A nanobody against a bacterial four-helix bundle

A helical surface that mixes leucines with acidic and basic side chains poses a chemical problem. A binder has to cover the greasy patches without stranding the charges beside them, since a charged group stripped of water needs a new partner. The target here, a bacterial four-helix bundle protein, presents such a surface.

Target sequence: MRDKPHTKGVNLPFRFEGLEIWQRAREFSAKIHDMTTKFPRQELYALTDQINRASDAVALLIAEGSGLQTDALFSHRLGLAVGEVFEVVSGSFLAHDRKYITAEQQAEIYEWGDALARKINAFRKTLK

Starting nanobody: QVQLQESGGGSVQAGGSLRLSCVASGSIKTIFLMDWYRQAPGKQRELVAGILDNGRAEYGDFVKGRFTISRDNAKNTVYLQMDSLKPEDTAVYYCAALEVLPGGILESYWGHGTQVTVSS

In silico complex, binder last:
């Protein structure tokens, strides 16, 4: 069914490529992955993995949801996506508690997550 | 390729309980999302519940706390515990899975369905 990998430079062949919430989720994931590169190795399969996977899931859920047959199904996927944003924000408090990131870095993650969740929920309200 | 096999369907009196299982087998990479859908005669297929590999779940509005989805990642199995069943829950229940392949490619699979019948 989905047999084509995402490639840069091609026309926007999928609906989700034109969605602002997907573009914001992509950027969010990239920022989170960059931040977690500095976490200590002992977290690689613990906090680092948990936060990175949650940040990636936001974009994946938006993309998959955009291809579903009804707005109700899409809205359910977006609910899952908002939950994953909350997981990342919660993890940023843990990362700060463990001194992996500064208070300023944690505040940035908090603001990015809040903005993204609000955009997803606003888009969700346009669906029935 | 992934194959999905549902089990646990059957007939039950109103107020009763059933537990559905769905096992994924075959050449499996990462099963990102597992869902239960249902379809009653003459109605559209509707989402009952879905669960991510990290345990986060979402339910259709009609569930109202009566059903619980869970999964065992080691066994590639998803469960649906259905309590306080009503005649309106009578339907064929389908398992669906979303697999993540290399390069971020998403593949979806569907089971063949299992009948649930709830008598008054």
């Amino acid at each position: 069914m989905r047999d084509k990998p995402h490639t840069k430079g091609v026309n926007l062949p999928f609906r989700f490529e034109g969605l602002e919430i997907w573009q914001r989720a992509r950027e969010f994931s990239a920022k989170i992955h960059d931040m977690t590169t500095k976490f200590p190795r002992q977290e690689l399969y613990a906090l680092t993995d948990q936060i990175n996977r949650a940040s990636d899931a936001v974009a994946l859920l938006i993309a998959e949801g955009s291809g579903l047959q009804t707005d109700a199904l899409f809205s359910h996927r977006l609910g899952l996506a908002v939950g994953e944003v909350f997981e990342v924000v919660s993890g940023s408090f843990l990362a700060h508690d463990r001194k992996y990131i500064t208070a300023e870095q944690q505040a940035e993650i908090y603001e990015w997550g809040d903005a993204l969740a609000r955009k997803i929920n606003a888009f969700r309200k346009t669906l029935k | 390729q992934v194959q999905l096999q549902e089990s646990g369907g059957g007939s039950v009196q109103a107020g009763g309980s059933l537990r559905l299982s769905c096992v994924a087998s075959g050449s499996i990479k990462t099963i990102f999302l597992m869902d239960w859908y249902r379809q009653a005669p003459g109605k559209q297929r509707e989402l009952v519940a879905g669960i991510l590999d990290n345990g986060r779940a979402e339910y259709g509005d009609f569930v109202k706390g009566r059903f619980t989805i869970s999964r065992d990642n080691a066994k590639n199995t998803v469960y649906l515990q259905m309590d306080s069943l009503k005649p309106e829950d009578t339907a064929v229940y389908y398992c669906a899975a979303l697999e993540v392949l290399p390069g971020g490619i998403l593949e979806s699979y569907w089971g063949h369905g299992t009948q649930v019948t709830v008598s008054s």

Numbering runs sequentially along each chain, without an antibody scheme. All structures and effects come from computation, not from experiment. Each design adds mutations to the working design, the best nanobody so far, and is compared with it.

Swapped into the starting nanobody, E58L impairs predicted binding. The binder's E58, in CDR2, rests against target G79 and L80 and forms a salt bridge with target R124. Leucine cannot keep that bridge, which may matter in this setting, but the mutant has no reliable docked structure to inspect.

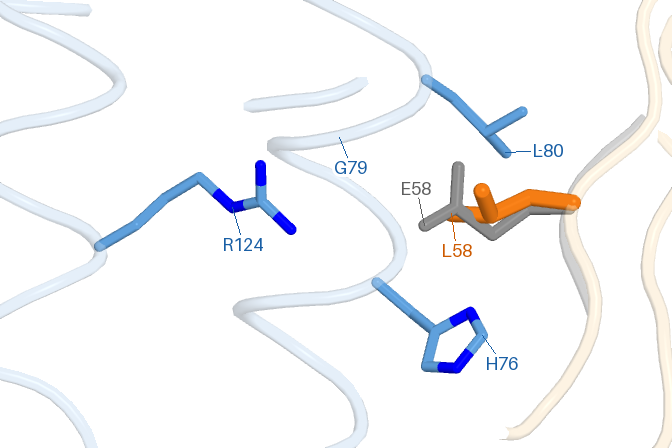
E58L near target H76, G79, L80 and R124, with the old side chain gray, the new one orange and target residues blue. Throughout, dashed lines are the polar contacts of just the one model drawn; the discussion ignores those that don't recur across predictions.

Let's talk about L33Q/D35W/L106E. It hurts predicted binding. In CDR1, binder L33 lies against target R77 while D35 pairs with its charge; in CDR3, L106 touches target E64. The mutations remove a salt bridge and could put two acids side by side. Either might be costly, but the mutant's placement is uncertain and no single change can be blamed.

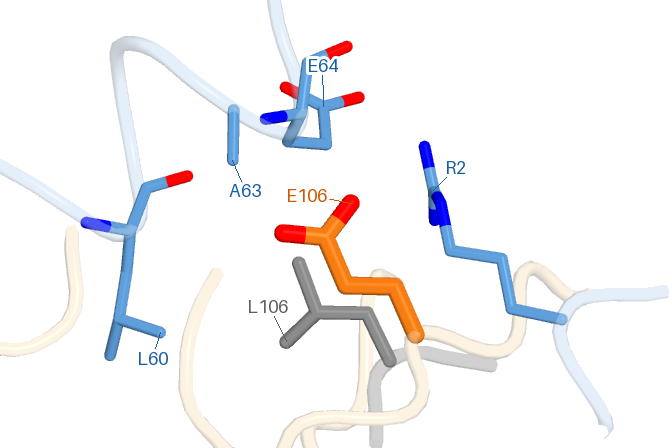
L106E, laid onto the earlier design's pose, near target L60, A63 and E64.

Modelled binding after R56N/E58V deteriorates. The binder's R56, in CDR2, lies along target L80, G83 and E84, hydrogen-bonds to the G83 backbone and forms salt bridges with E84 and E87. Asparagine is short and neutral, and valine cannot pair with target R124. No dependable complex emerges, plausibly because charge pairs disappear at both positions.

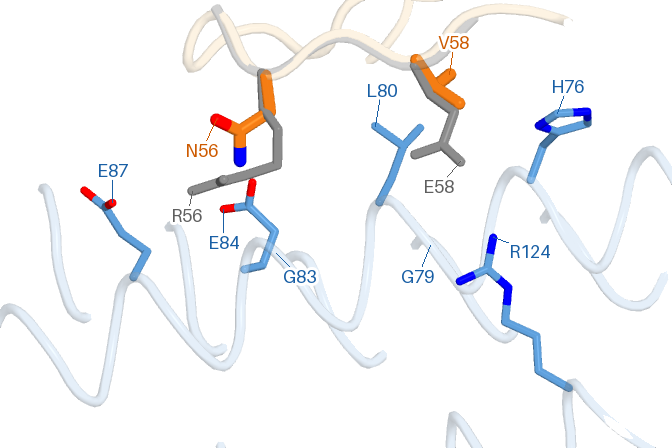
R56N/E58V, laid onto the earlier design's pose, near target L80, E84, E87 and R124.

The consequence of L52I is weaker predicted binding. Binder L52, in CDR2, fits against target L61 and E84. Isoleucine is just as large and greasy but branches closer to the backbone, so shape is the likely issue, although the docking is too uncertain to show it.

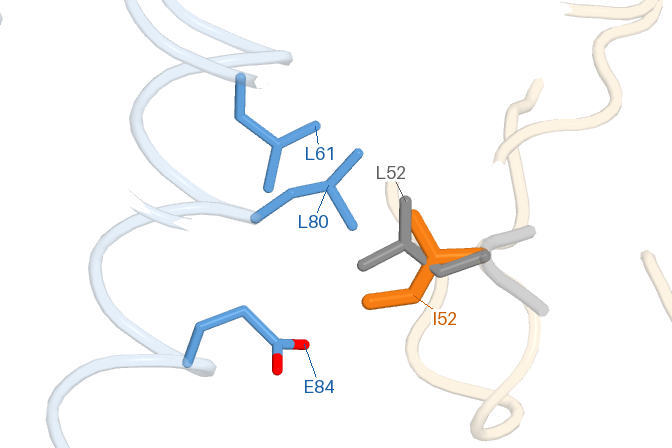
L52I near target L61, L80 and E84.

Introduced together, D35Y/R56K/S108F impair computed binding and leave no trustworthy pose. Tyrosine removes the binder's acid opposite target R77. Lysine keeps the charge facing target E84 and E87 but lacks arginine's broad hydrogen-bonding head. Binder S108, in CDR3, had no stable contact to lose. The three effects cannot be separated.

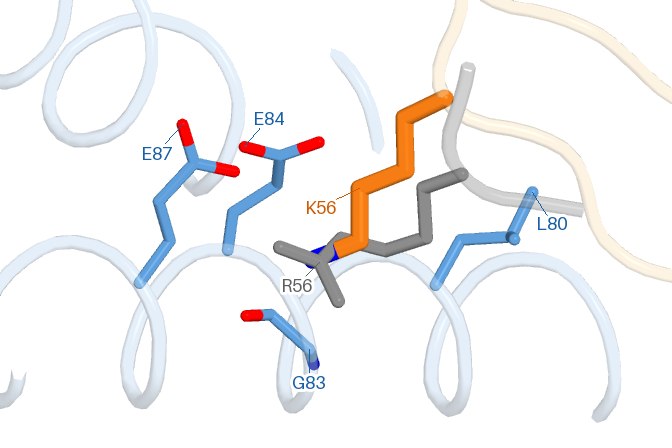
R56K near target L80, G83, E84 and E87.

Now consider E58R/S108D. It hurts predicted binding too. The binder's acid opposite target R124 becomes a base, and CDR3 gains a negative charge. Repulsion is conceivable, but the model cannot place this mutant with confidence. The starting nanobody is still the working design.

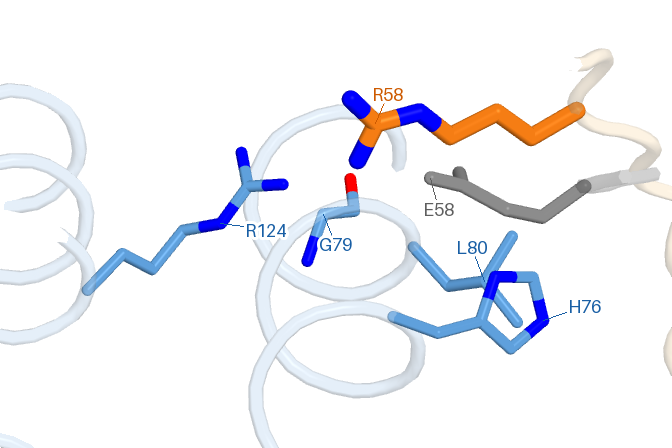
E58R near target H76, G79, L80 and R124.

Predicted binding after G50T improves. The binder's G50, in CDR2, has no side chain and no lasting contact. Threonine hydrogen-bonds to target H76 and R77 and presses against H76 and L80, apparently filling a gap with a group that is both polar and greasy. The binder's framework Y37 loses its contact with target L73 and its hydrogen bond to R77, yet the trade is favorable. G50T enters the working design.

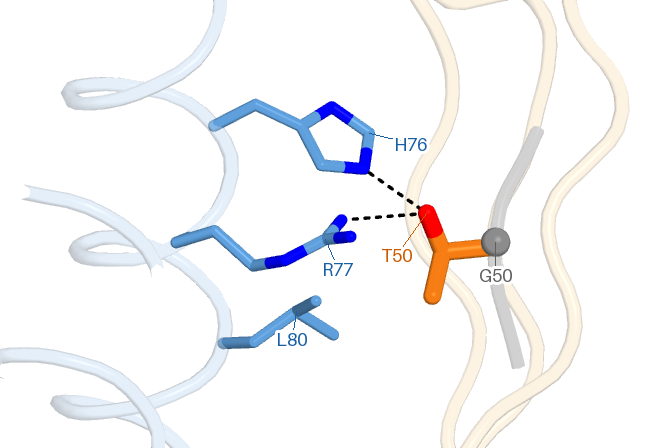
G50T near target H76, R77 and L80.

The consequence of T50M is much weaker predicted binding, with no credible docked arrangement. Methionine lacks the hydroxyl that reaches target H76 and R77, and its longer chain may crowd them. Having no side chain was tolerated here, so excess size probably adds to the loss of hydrogen bonds.

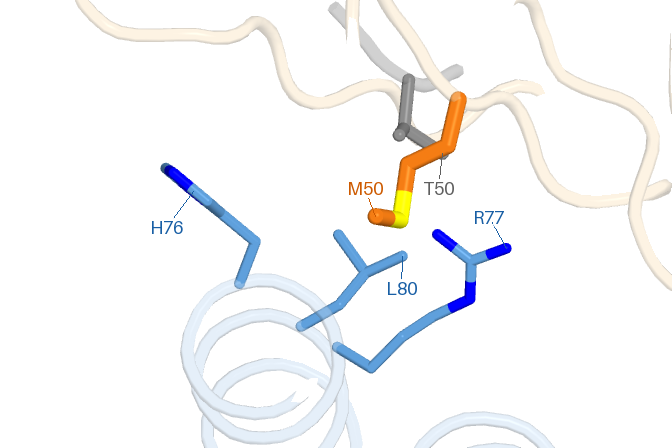
T50M near target H76, R77 and L80.

Swapped into the working design, N54R/E58A greatly boosts predicted binding. In CDR2, binder N54 was hydrogen-bonding to target E84 and E87. Arginine forms salt bridges with both and also lies against target R53 and A54. Binder E58, which by now touches target H76 and L80 without the R124 bridge, shrinks to an alanine touching only L80. Better charge pairing and removal of an unpaired acid could both contribute. The two mutations are carried forward.

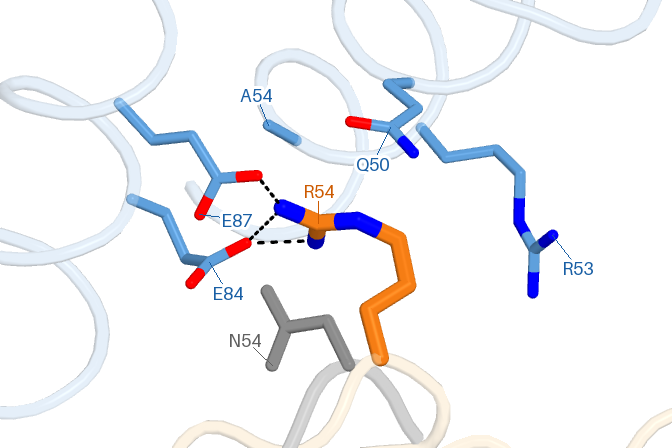
N54R near target Q50, R53, A54, E84 and E87.

Let's look at R56E. It hurts predicted binding badly, and the complex can no longer be modelled reliably. An acid replaces the arginine that paired with target E84 and E87 and bonded to the G83 backbone. Lost attraction and new repulsion are the natural reading, and as a lone mutation this ties the cost directly to binder position 56.

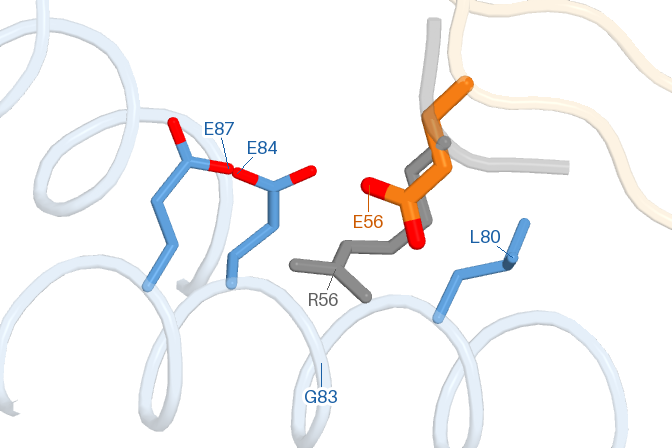
R56E near target L80, G83, E84 and E87.

Computed binding after Y59I/L106D deteriorates. Binder position 59, in CDR2, only grazes target H76 with either side chain. The clearer change is at 106, where leucine lay against target E64 and aspartate hardly reaches it. A short acid seems a poor neighbor for that glutamate, though Y59I may share the cost.

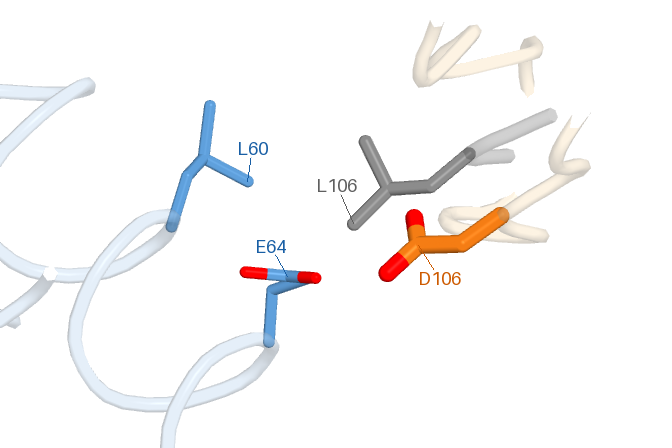
L106D near target L60 and E64.

The consequence of I28T/L106M/S108R is stronger predicted binding. Binder position 28, in CDR1, has no persistent contact before or after. Methionine at 106 keeps the contact with target E64 and extends to L60, while arginine at 108 gains a salt bridge with E64. The two CDR3 changes offer a likely explanation, but neither is tested alone. All three join the working design.

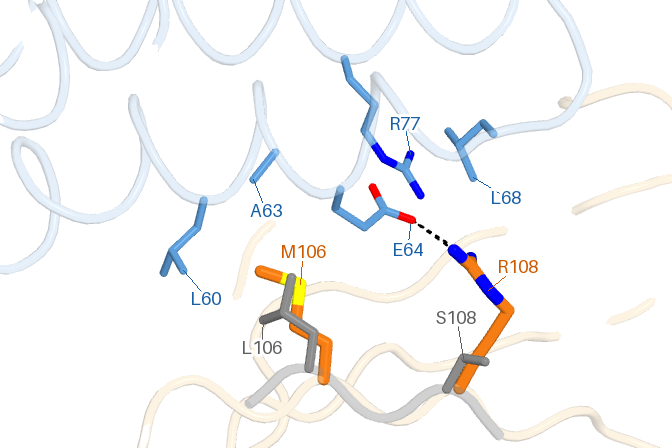
L106M/S108R near target L60, A63, E64, L68 and R77.

Introduced together, D35W/R54Q/Y59N severely impair modelled binding. Tryptophan only brushes target R77, where aspartate formed a salt bridge, and binder T50 loses its hydrogen bond to R77 as well. Glutamine at 54 gives up the bridges to target E84 and E87, keeping faint contact with Q50, R53 and E87. Position 59 still skims target H76. Breaking charge pairs in two places probably accounts for the drop.

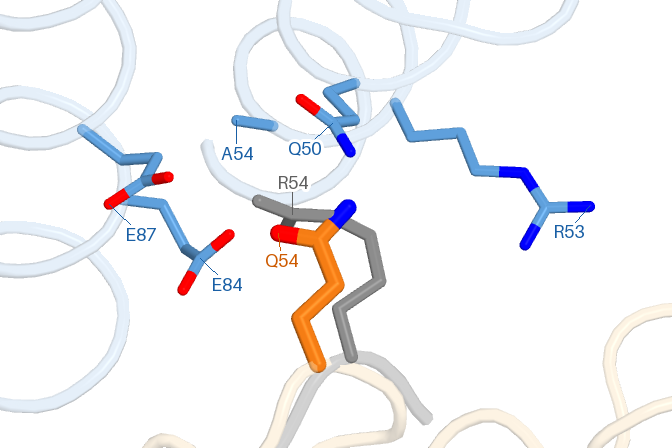
R54Q near target Q50, R53, A54, E84 and E87.

Take A58F. It hurts predicted binding. The binder's alanine touches only target L80, whereas phenylalanine reaches H76 and G79 too, so the contacts alone do not explain the loss. A rigid ring may fit awkwardly against this helix.

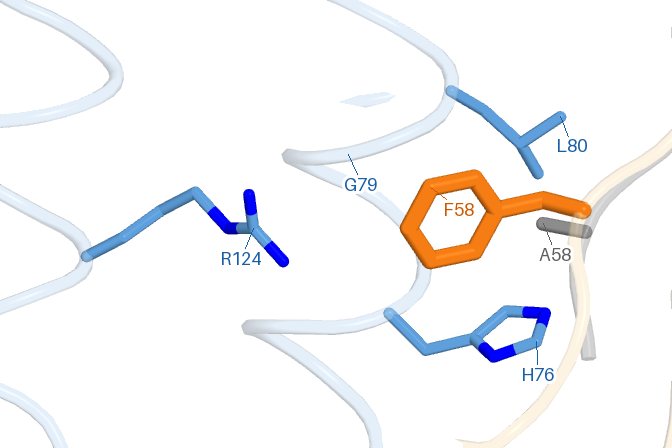
A58F near target H76, G79, L80 and R124.

Predicted binding after A58L/Y59F/L98I remains comparable. Leucine at 58 covers target H76, G79 and L80, position 59 stays at the fringe of H76, and isoleucine at 98, in CDR3, preserves the contact with target E64. Leucine thus appears tolerable in place of alanine, although it was costly in place of the original glutamate; the background and accompanying mutations differ. The working design stays as it is.

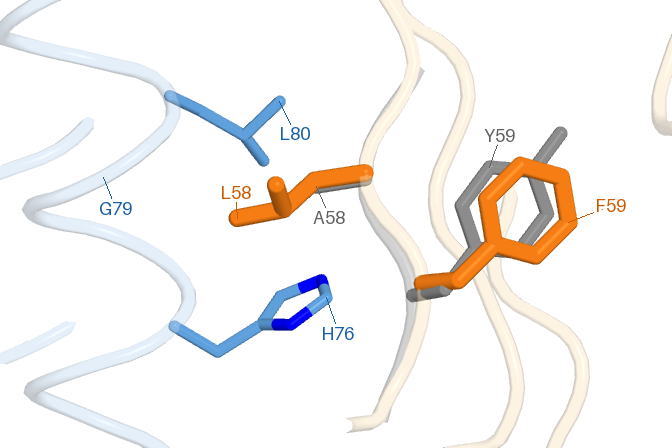
A58L/Y59F near target H76, G79 and L80.

The best design overall carries I28T/G50T/N54R/E58A/L106M/S108R. It has a confidently modelled interface and is predicted to bind far better than the starting nanobody.

Final nanobody: QVQLQESGGGSVQAGGSLRLSCVASGSTKTIFLMDWYRQAPGKQRELVATILDRGRAAYGDFVKGRFTISRDNAKNTVYLQMDSLKPEDTAVYYCAALEVLPGGIMERYWGHGTQVTVSS

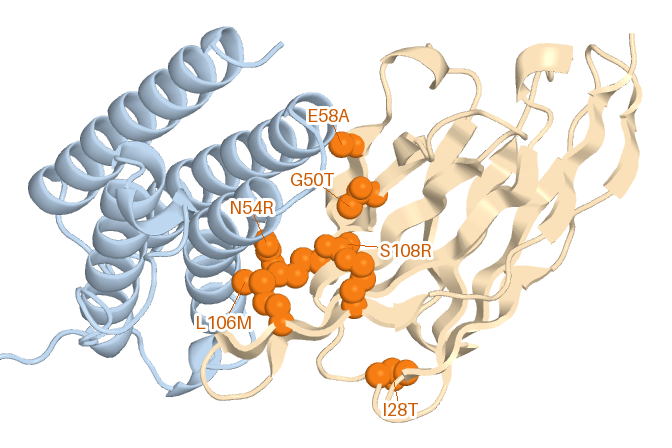
The final complex, with the target pale blue, the binder pale orange and side chains that differ from the start as orange spheres.

Against this target, the predictions favor matched charges around closely fitted nonpolar contacts. The binder's arginines at 54 and 56 serve target E84 and E87, arginine at 108 serves E64, and aspartates at 35 and 53 serve R77 and R53. A small hydroxyl-bearing threonine suits binder position 50, beside target H76, R77 and L80. Binder F32, L52, V100 and M106 cover the target's L60 and L61 patch, and alanine is enough at 58. Of these preferences, those at 50, 52 and 56 have the direct support of single mutations, as does the caution against a ring at 58; the others rest on combined changes or modelled contacts.

The predictions disfavor acids at binder positions 56 and 106, aromatic replacements for D35, methionine at 50, isoleucine at 52 and phenylalanine at 58. Touching more of the target does not by itself improve a design: the favored side chains suit both the charge and the shape of what they face.